# Reading the interface between a minibinder and FabZ

The binder covers a stretch of β-strands and adjoining loops on FabZ, the 3-hydroxyacyl-[acyl-carrier-protein] dehydratase of Anaeromyxobacter dehalogenans. This surface presents methionines, a valine and a tyrosine, along with several charged side chains.

Target sequence: MSESAERKSILDVVGIQKLLPHRPPFLLVDRVVEFEAHRRLVALKGVTMNEPFFQGHFPAQPVMPGVLILEALAQAAALLATMSLQPDEVKDKITYLMGIDGARFRRPVVPGDRLELEVEVTKQKGAVWKQTGVARVDGQVVAEAEFMAMLADRER

Starting minibinder, 91 residues: GPEKLTPDEVLFLLNGILNAMERAMPGLGAEAKIAAARARLEALKADPDVTNGEQKSLTRQMLAIAEKHRKDSPEIDTIIKLLKEVYRLIN

Backbone model:
């Protein structure tokens, strides 16, 4: 039997769009299913054949580009940072991704996969956030990296 | 104890902010000063013994450039806020 117990949704895509500026087709996080402020978040993304990047990557062999898996992890990292803010701190903040270190791509991601995007804080100092990100499909690591970002007011 | 930013982290953040300055400030007459800050950043990235003073000095140099143009766009105001935060975390 497949995992039939649906994970409780902490934040759906409507809620995510209130916190992130990203929109389809570049919004790559569908829901948040685990959240611990200032520590950890797990988000989900369904990977479907209708994703626009499969048109070019690749017509004969659909595989999700590794850099877009990193982008999905970065969006999850931005959610962790933004959702950790106190109500009086939330003023249309966004994260500026300053860099990605140690990126590794372990397994291909294909249509039909369900990405589990786990991000965890390793250092937080003022507006500067360092996080590790691990993406999984069926419990197996498909990609990982370390992210450094700064929170700031949304410019436009 | 509270973790501070390492020199590599500081220079990495300043690189990202300088990239943002290079994108936001063309046509404002700051090009020579931005190029000088870039050259200094690249020199510090190559230095195994970067000091806190050197990190602060470059951050102040970048801040002075951005502050002169604070009212020229909202992006510059954001850059100023980021530079001030980096400066605070060097200690």
């Amino acid at each position: 039997m497949s995992e039939s117990a649906e994970r409780k949704s902490i934040l759906d895509v409507v809620g995510i769009q209130k916190l992130l500026p990203h929109r389809p087709p570049f919004l790559l996080v569908d829901r948040v299913v685990e959240f611990e402020a200032h520590r950890r978040l797990v988000a989900l993304k369904g990977v479907t054949m209708n994703e626009p990047f499969f048109q070019g990557h690749f017509p004969a062999q659909p595989v999700m580009p590794g850099v877009l898996i990193l982008e999905a992890l970065a969006q999850a990292a931005a959610l962790l940072a933004t959702m950790s803010l106190q109500p009086d701190e939330v003023k249309d903040k966004i994260t500026y991704l300053m860099g990605i270190d140690g990126a590794r791509f372990r397994r291909p991601v294909v249509p039909g996969d369900r990405l589990e995007l786990e991000v965890e804080v390793t250092k937080q100092k003022g507006a500067v956030w360092k996080q590790t990100g691990v993406a999984r499909v069926d419990g197996q690591v498909v990609a990982e990296a370390e992210f450094m970002a700064m929170l700031a007011d949304r410019e436009r | 104890g509270p973790e501070k930013l390492t020199p590599d982290e500081v220079l990495f953040l300043l690189n990202g902010i300088l990239n943002a300055m290079e994108r936001a400030m063309p046509g404002l007459g700051a090009e020579a000063k931005i190029a000088a800050a870039r050259a200094r950043l690249e020199a510090l990235k190559a230095d195994p013994d970067v000091t806190n003073g050197e990190q602060k000095s470059l951050t102040r140099q970048m801040l002075a450039i951005a502050e002169k143009h604070r009212k020229d766009s909202p992006e510059i105001d954001t850059i100023i806020k980021l530079l001030k935060e980096v400066y605070r975390l060097i200690n």

The binder meets the target through its N-terminal loop, helix 1 and helix 4. Each variant is compared with its parent, the best design up to that point, and every substitution is in the binder. All structures and outcomes here are computed predictions, and none has been measured.

## 1. K81D

Problem: What follows from reversing a charge in helix 4 with K81D?

Solution: K81D is predicted to be neutral. The lysine forms a salt bridge with target D153, whereas the aspartate has no lasting partner. Elsewhere, binder E3 gains contact with target K125. The bridge appears dispensable in this setting, and the starting design remains the parent.

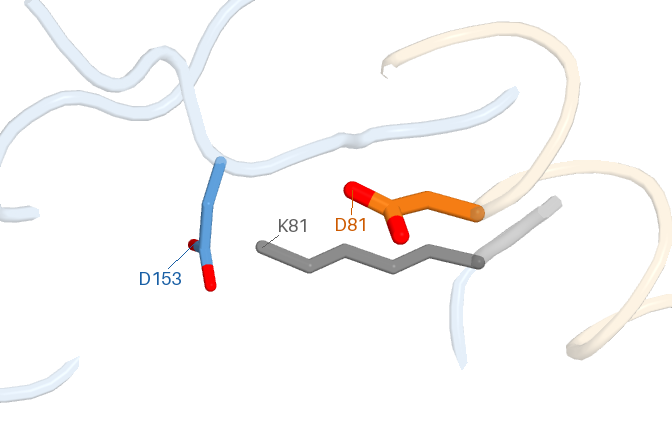
K81D beside target D153, with the old side chain in gray, the new one in orange and the target in blue. Dashes in these pictures mark polar contacts in a single prediction; the text goes by what most predictions agree on, which may be fewer bonds.

## 2. D77R

Problem: How does the opposite reversal, D77R, fare in the same helix?

Solution: D77R is predicted to be beneficial. The aspartate has no steady contact, but the arginine lies against target E155, forms a salt bridge with it and hydrogen bonds to the backbone of target R156. Binder P74 now touches both residues, and binder K81 also pairs with E155. A long, positive side chain probably helps secure this target loop. D77R is carried forward.

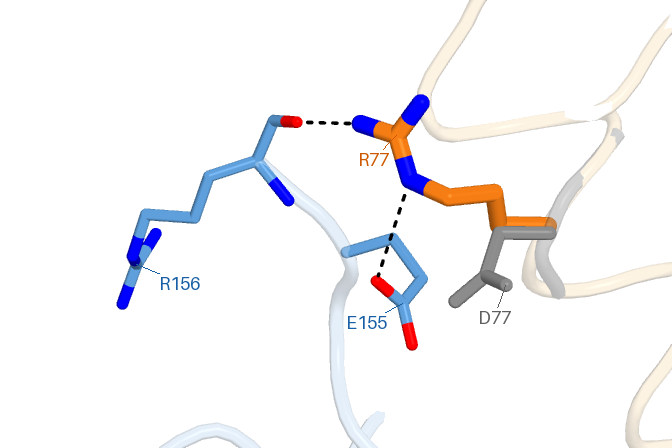
D77R with target E155 and R156.

## 3. E3N

Problem: What happens when E3N removes a charge from the N-terminal loop?

Solution: The prediction for E3N is neutral. The glutamate only grazes target K123 and K125, while the asparagine hydrogen bonds to K125, as does the backbone of binder P2. However, binder E9 and L89 lose their packing against target K130 and V128, respectively. Gains and losses may cancel, and the parent stays.

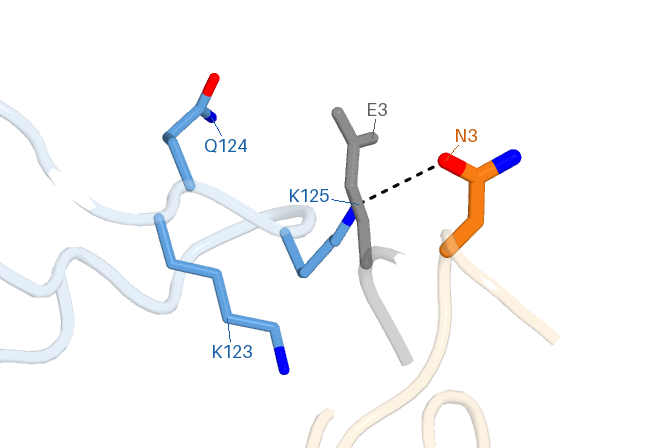
E3N with target K123, Q124 and K125.

## 4. E85Y

Problem: What does an aromatic ring do in helix 4, as E85Y?

Solution: E85Y is predicted to be deleterious. Tyrosine preserves the contacts with target A127 and M150 but gives up the glutamate's hydrogen bond to the A127 backbone. The backbone hydrogen bond from binder K4 to target K123 also disappears. These polar losses may explain the result, and E85 is retained.

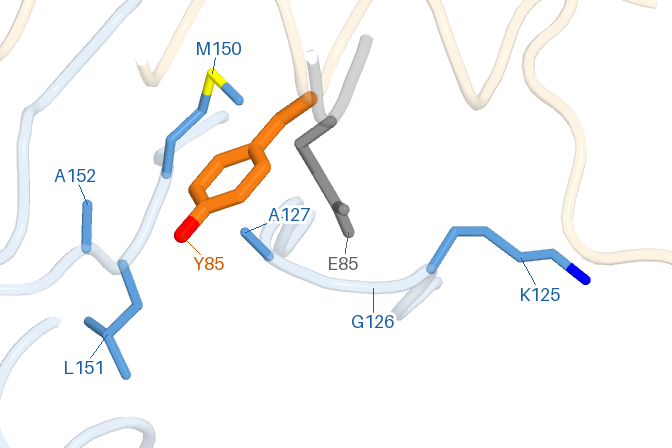
E85Y amid target residues including A127 and M150.

## 5. P74A

Problem: Does exchanging proline for alanine in helix 4, P74A, make a difference?

Solution: P74A comes out neutral in the prediction. Alanine rests against target E155 and R156 as proline does, although binder E9 loses its packing with target K130. The ring seems unnecessary for touching this loop. The parent is unchanged.

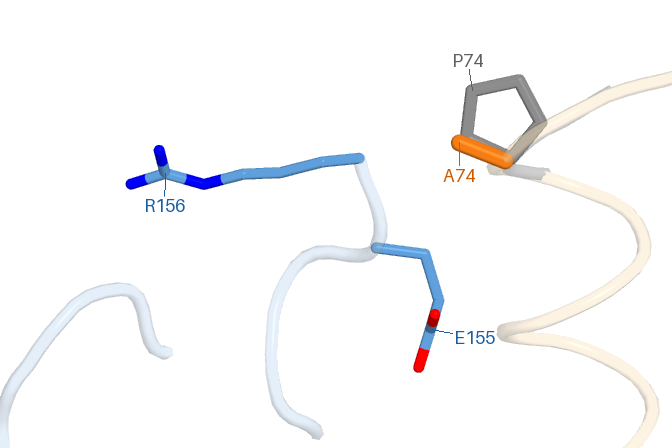
P74A with target E155 and R156.

## 6. F12T

Problem: How does the design respond to a smaller residue in helix 1, F12T?

Solution: F12T is predicted to be beneficial. Phenylalanine covers target M98, G99 and M148, while threonine reaches only the methionines. The contacts alone do not explain the gain, though a compact side chain might sit more easily against these strands. The parent becomes F12T+D77R.

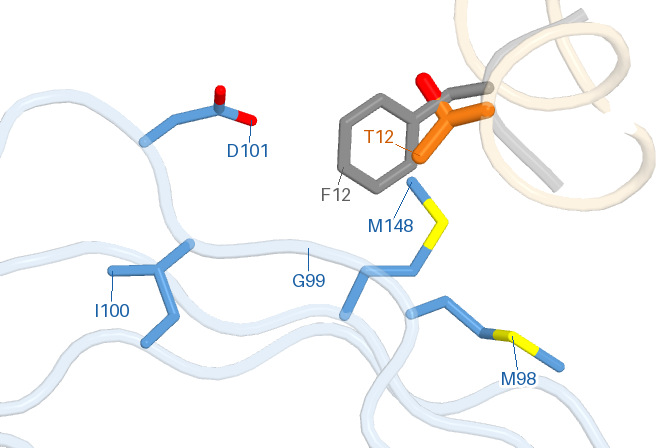
F12T amid target residues including M98, G99 and M148.

## 7. T6E

Problem: What comes of adding an acid to the N-terminal loop with T6E?

Solution: The predicted effect of T6E is neutral. Threonine and glutamate each merely brush target K123, and no salt bridge forms. Opposite charges can evidently be neighbours without pairing. The substitution is not kept.

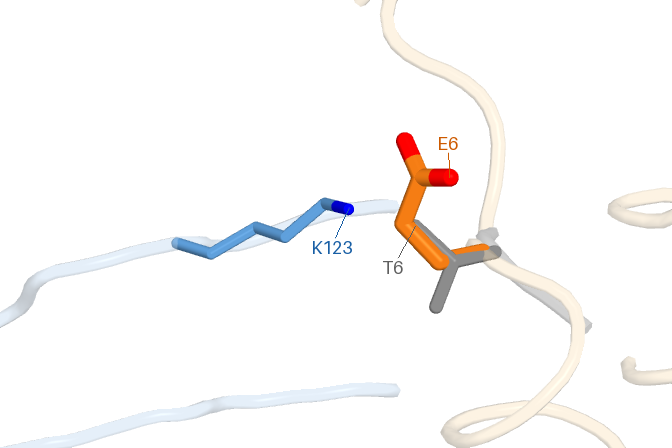
T6E with target K123.

## 8. T78K

Problem: How does a long, positive side chain fare in helix 4 as T78K?

Solution: For T78K, the prediction is deleterious. Threonine sits against target Y96, whereas lysine leaves that ring and contacts target I94 and E155. The new contacts probably fail to make up for the lost packing against the tyrosine. The parent keeps T78.

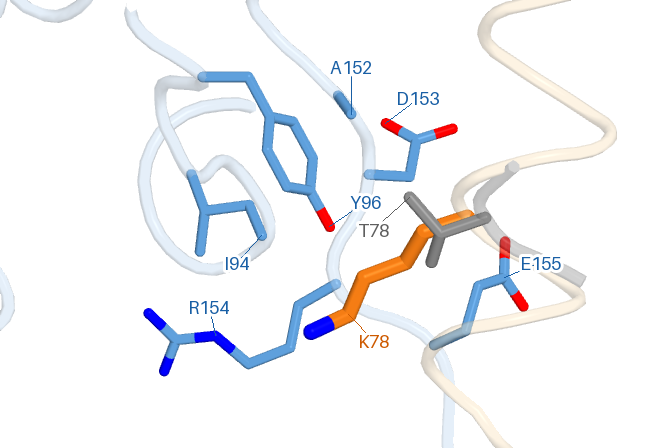
T78K amid target residues including I94, Y96 and E155.

## 9. T78I

Problem: What about a branched, nonpolar residue at that position, T78I?

Solution: T78I is predicted to be neutral. Isoleucine, β-branched like threonine, stays against target Y96 and also reaches target R154 and E155. Together with T78K, this suggests that the tyrosine contact matters more here than added contact with the loop. The parent stands.

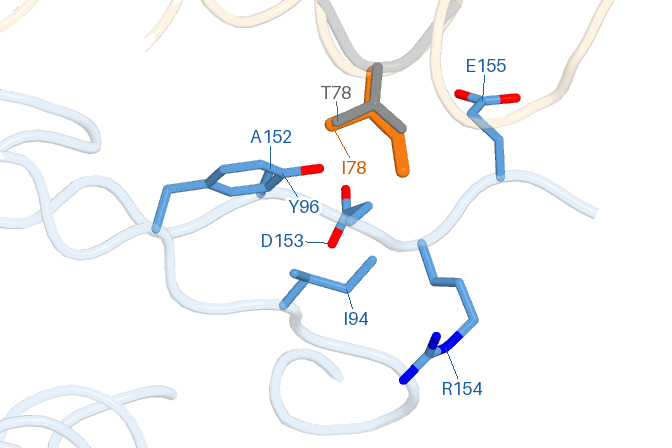
T78I amid target residues including Y96, R154 and E155.

## 10. E85L

Problem: What results when E85L trades an acid for an aliphatic side chain?

Solution: A deleterious effect is predicted for E85L. Leucine still touches target M150 but loses both the packing and the backbone hydrogen bond with target A127. Binder K81 gains a salt bridge to target D153, apparently without compensating. Since tyrosine also forfeits the A127 hydrogen bond, that loss is the likely common cause. E85 stays.

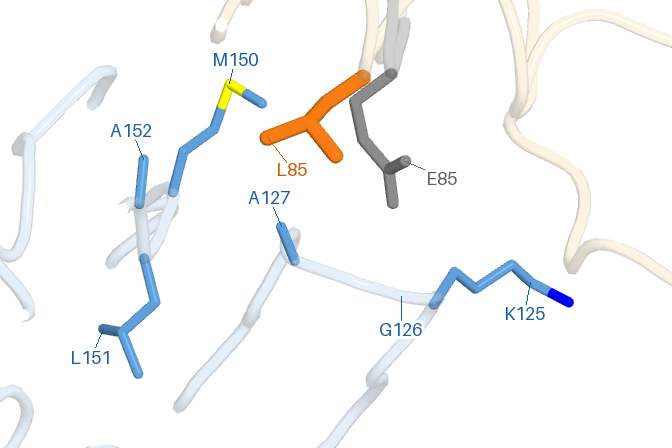
E85L amid target residues including A127 and M150.

## 11. E3Q

Problem: Does it matter if E3Q replaces glutamate with its amide?

Solution: E3Q is neutral by prediction. In this parent, binder E3 lies against target K125 and makes a backbone hydrogen bond to it. Glutamine loses the packing but keeps the bond. As with E3N, the charge seems unimportant here, and the parent is retained.

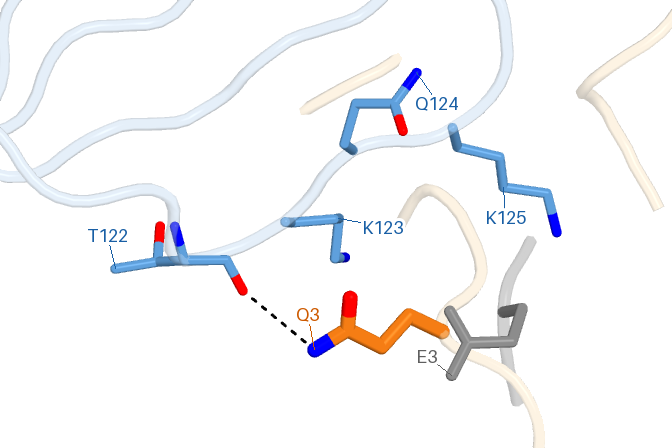
E3Q with target T122, K123, Q124 and K125.

## 12. P74A

Problem: How does P74A behave now that the parent includes F12T?

Solution: P74A is again predicted to be neutral. Either residue contacts target E155 and R156, which suggests that both compact side chains serve equally well. Proline remains in the parent.

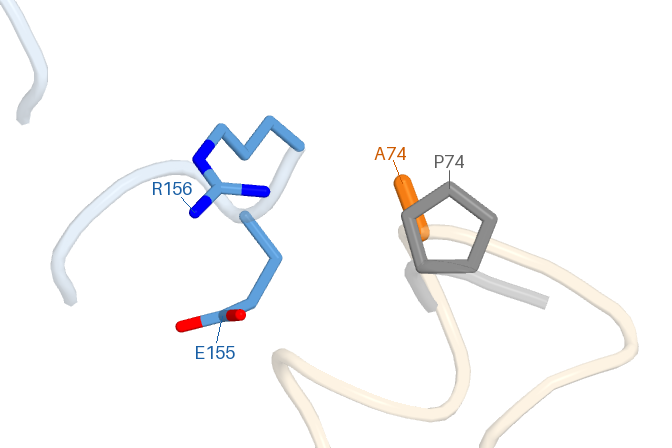
P74A beside target E155 and R156.

## 13. A20M

Problem: What is the effect of lengthening a helix 1 side chain with A20M?

Solution: The prediction for A20M is beneficial. Alanine makes no sustained contact with the target, while methionine reaches target Y96. Its flexible, sulfur-containing side chain suits an aromatic ring, so added nonpolar packing is a plausible cause. The parent becomes F12T+A20M+D77R.

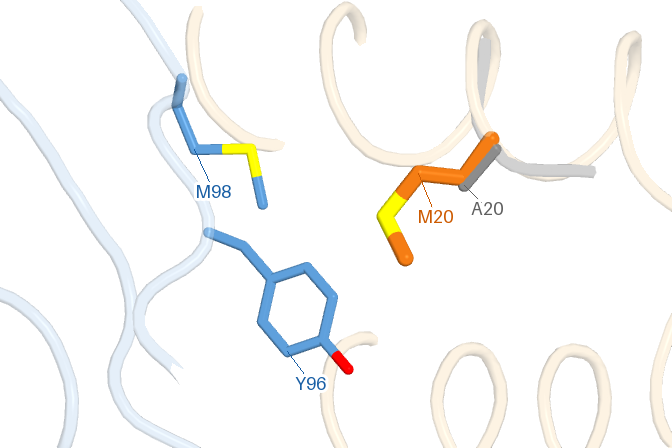
A20M with target Y96 and M98.

## 14. E9D

Problem: What happens when E9D shortens an acidic side chain in helix 1?

Solution: E9D is predicted to be neutral. Aspartate no longer packs against target K123 and K130, but it keeps the salt bridges to both and still touches target M148. Binder E3 also gains contact with target K125. Charge seems to count for more than length at position 9. The parent keeps E9.

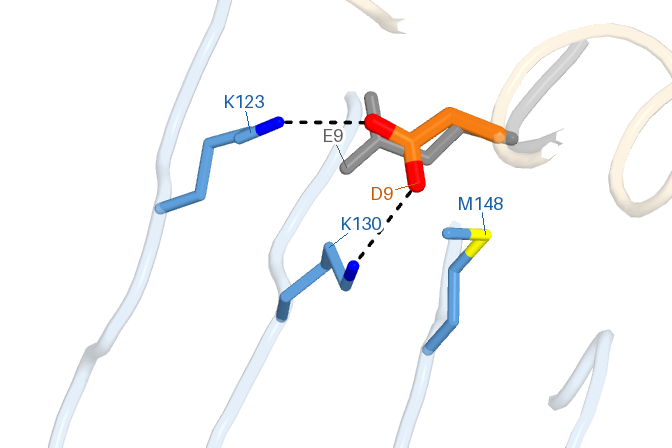
E9D with target K123, K130 and M148.

## 15. K4D

Problem: How does a charge reversal in the N-terminal loop, K4D, turn out?

Solution: A beneficial effect is predicted for K4D. The backbone hydrogen bond to target K123 persists, and aspartate adds a salt bridge to target K125. An acid probably complements this lysine-rich patch better than another lysine does. K4D is carried forward.

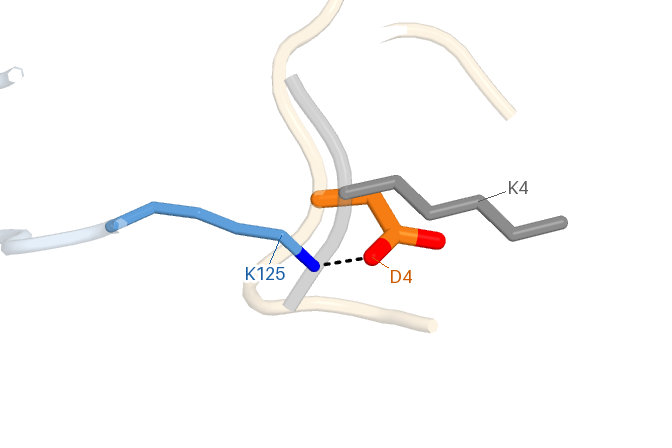
K4D with target K125.

## The resulting design

The best design in the series is K4D+F12T+A20M+D77R. It is predicted to be far better than the start, and its interface is modelled with confidence.

Final sequence: GPEDLTPDEVLTLLNGILNMMERAMPGLGAEAKIAAARARLEALKADPDVTNGEQKSLTRQMLAIAEKHRKDSPEIRTIIKLLKEVYRLIN

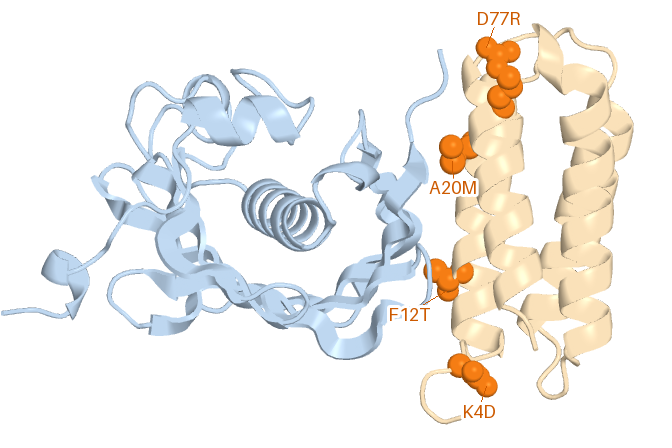
The whole final complex, with the target in pale blue, the binder in pale orange and the side chains that differ from the start as orange spheres.

## What does this target want from a binder?

The predictions favor a nonpolar centre with matched charges on either side. Binder L5, L13, L82 and V86 together cover target M98, V128, M148 and M150, although no variant tests these positions. Target Y96 favors a residue that reaches it from binder position 20, such as methionine, and a β-branched one at position 78. At binder position 12, small threonine is preferred to phenylalanine.

Facing target K123, K125 and K130, the predictions favor aspartate at binder position 4 and accept either acid at position 9. Facing target E155 and R156, they favor arginine at binder position 77. Glutamate is preferred at binder position 85, probably for its hydrogen bond to the backbone of target A127.

The changes to avoid, by these predictions, are lysine at binder position 78 and tyrosine or leucine at position 85. Binder positions 3, 6, 74 and 81 tolerate the substitutions tried but gain nothing from them.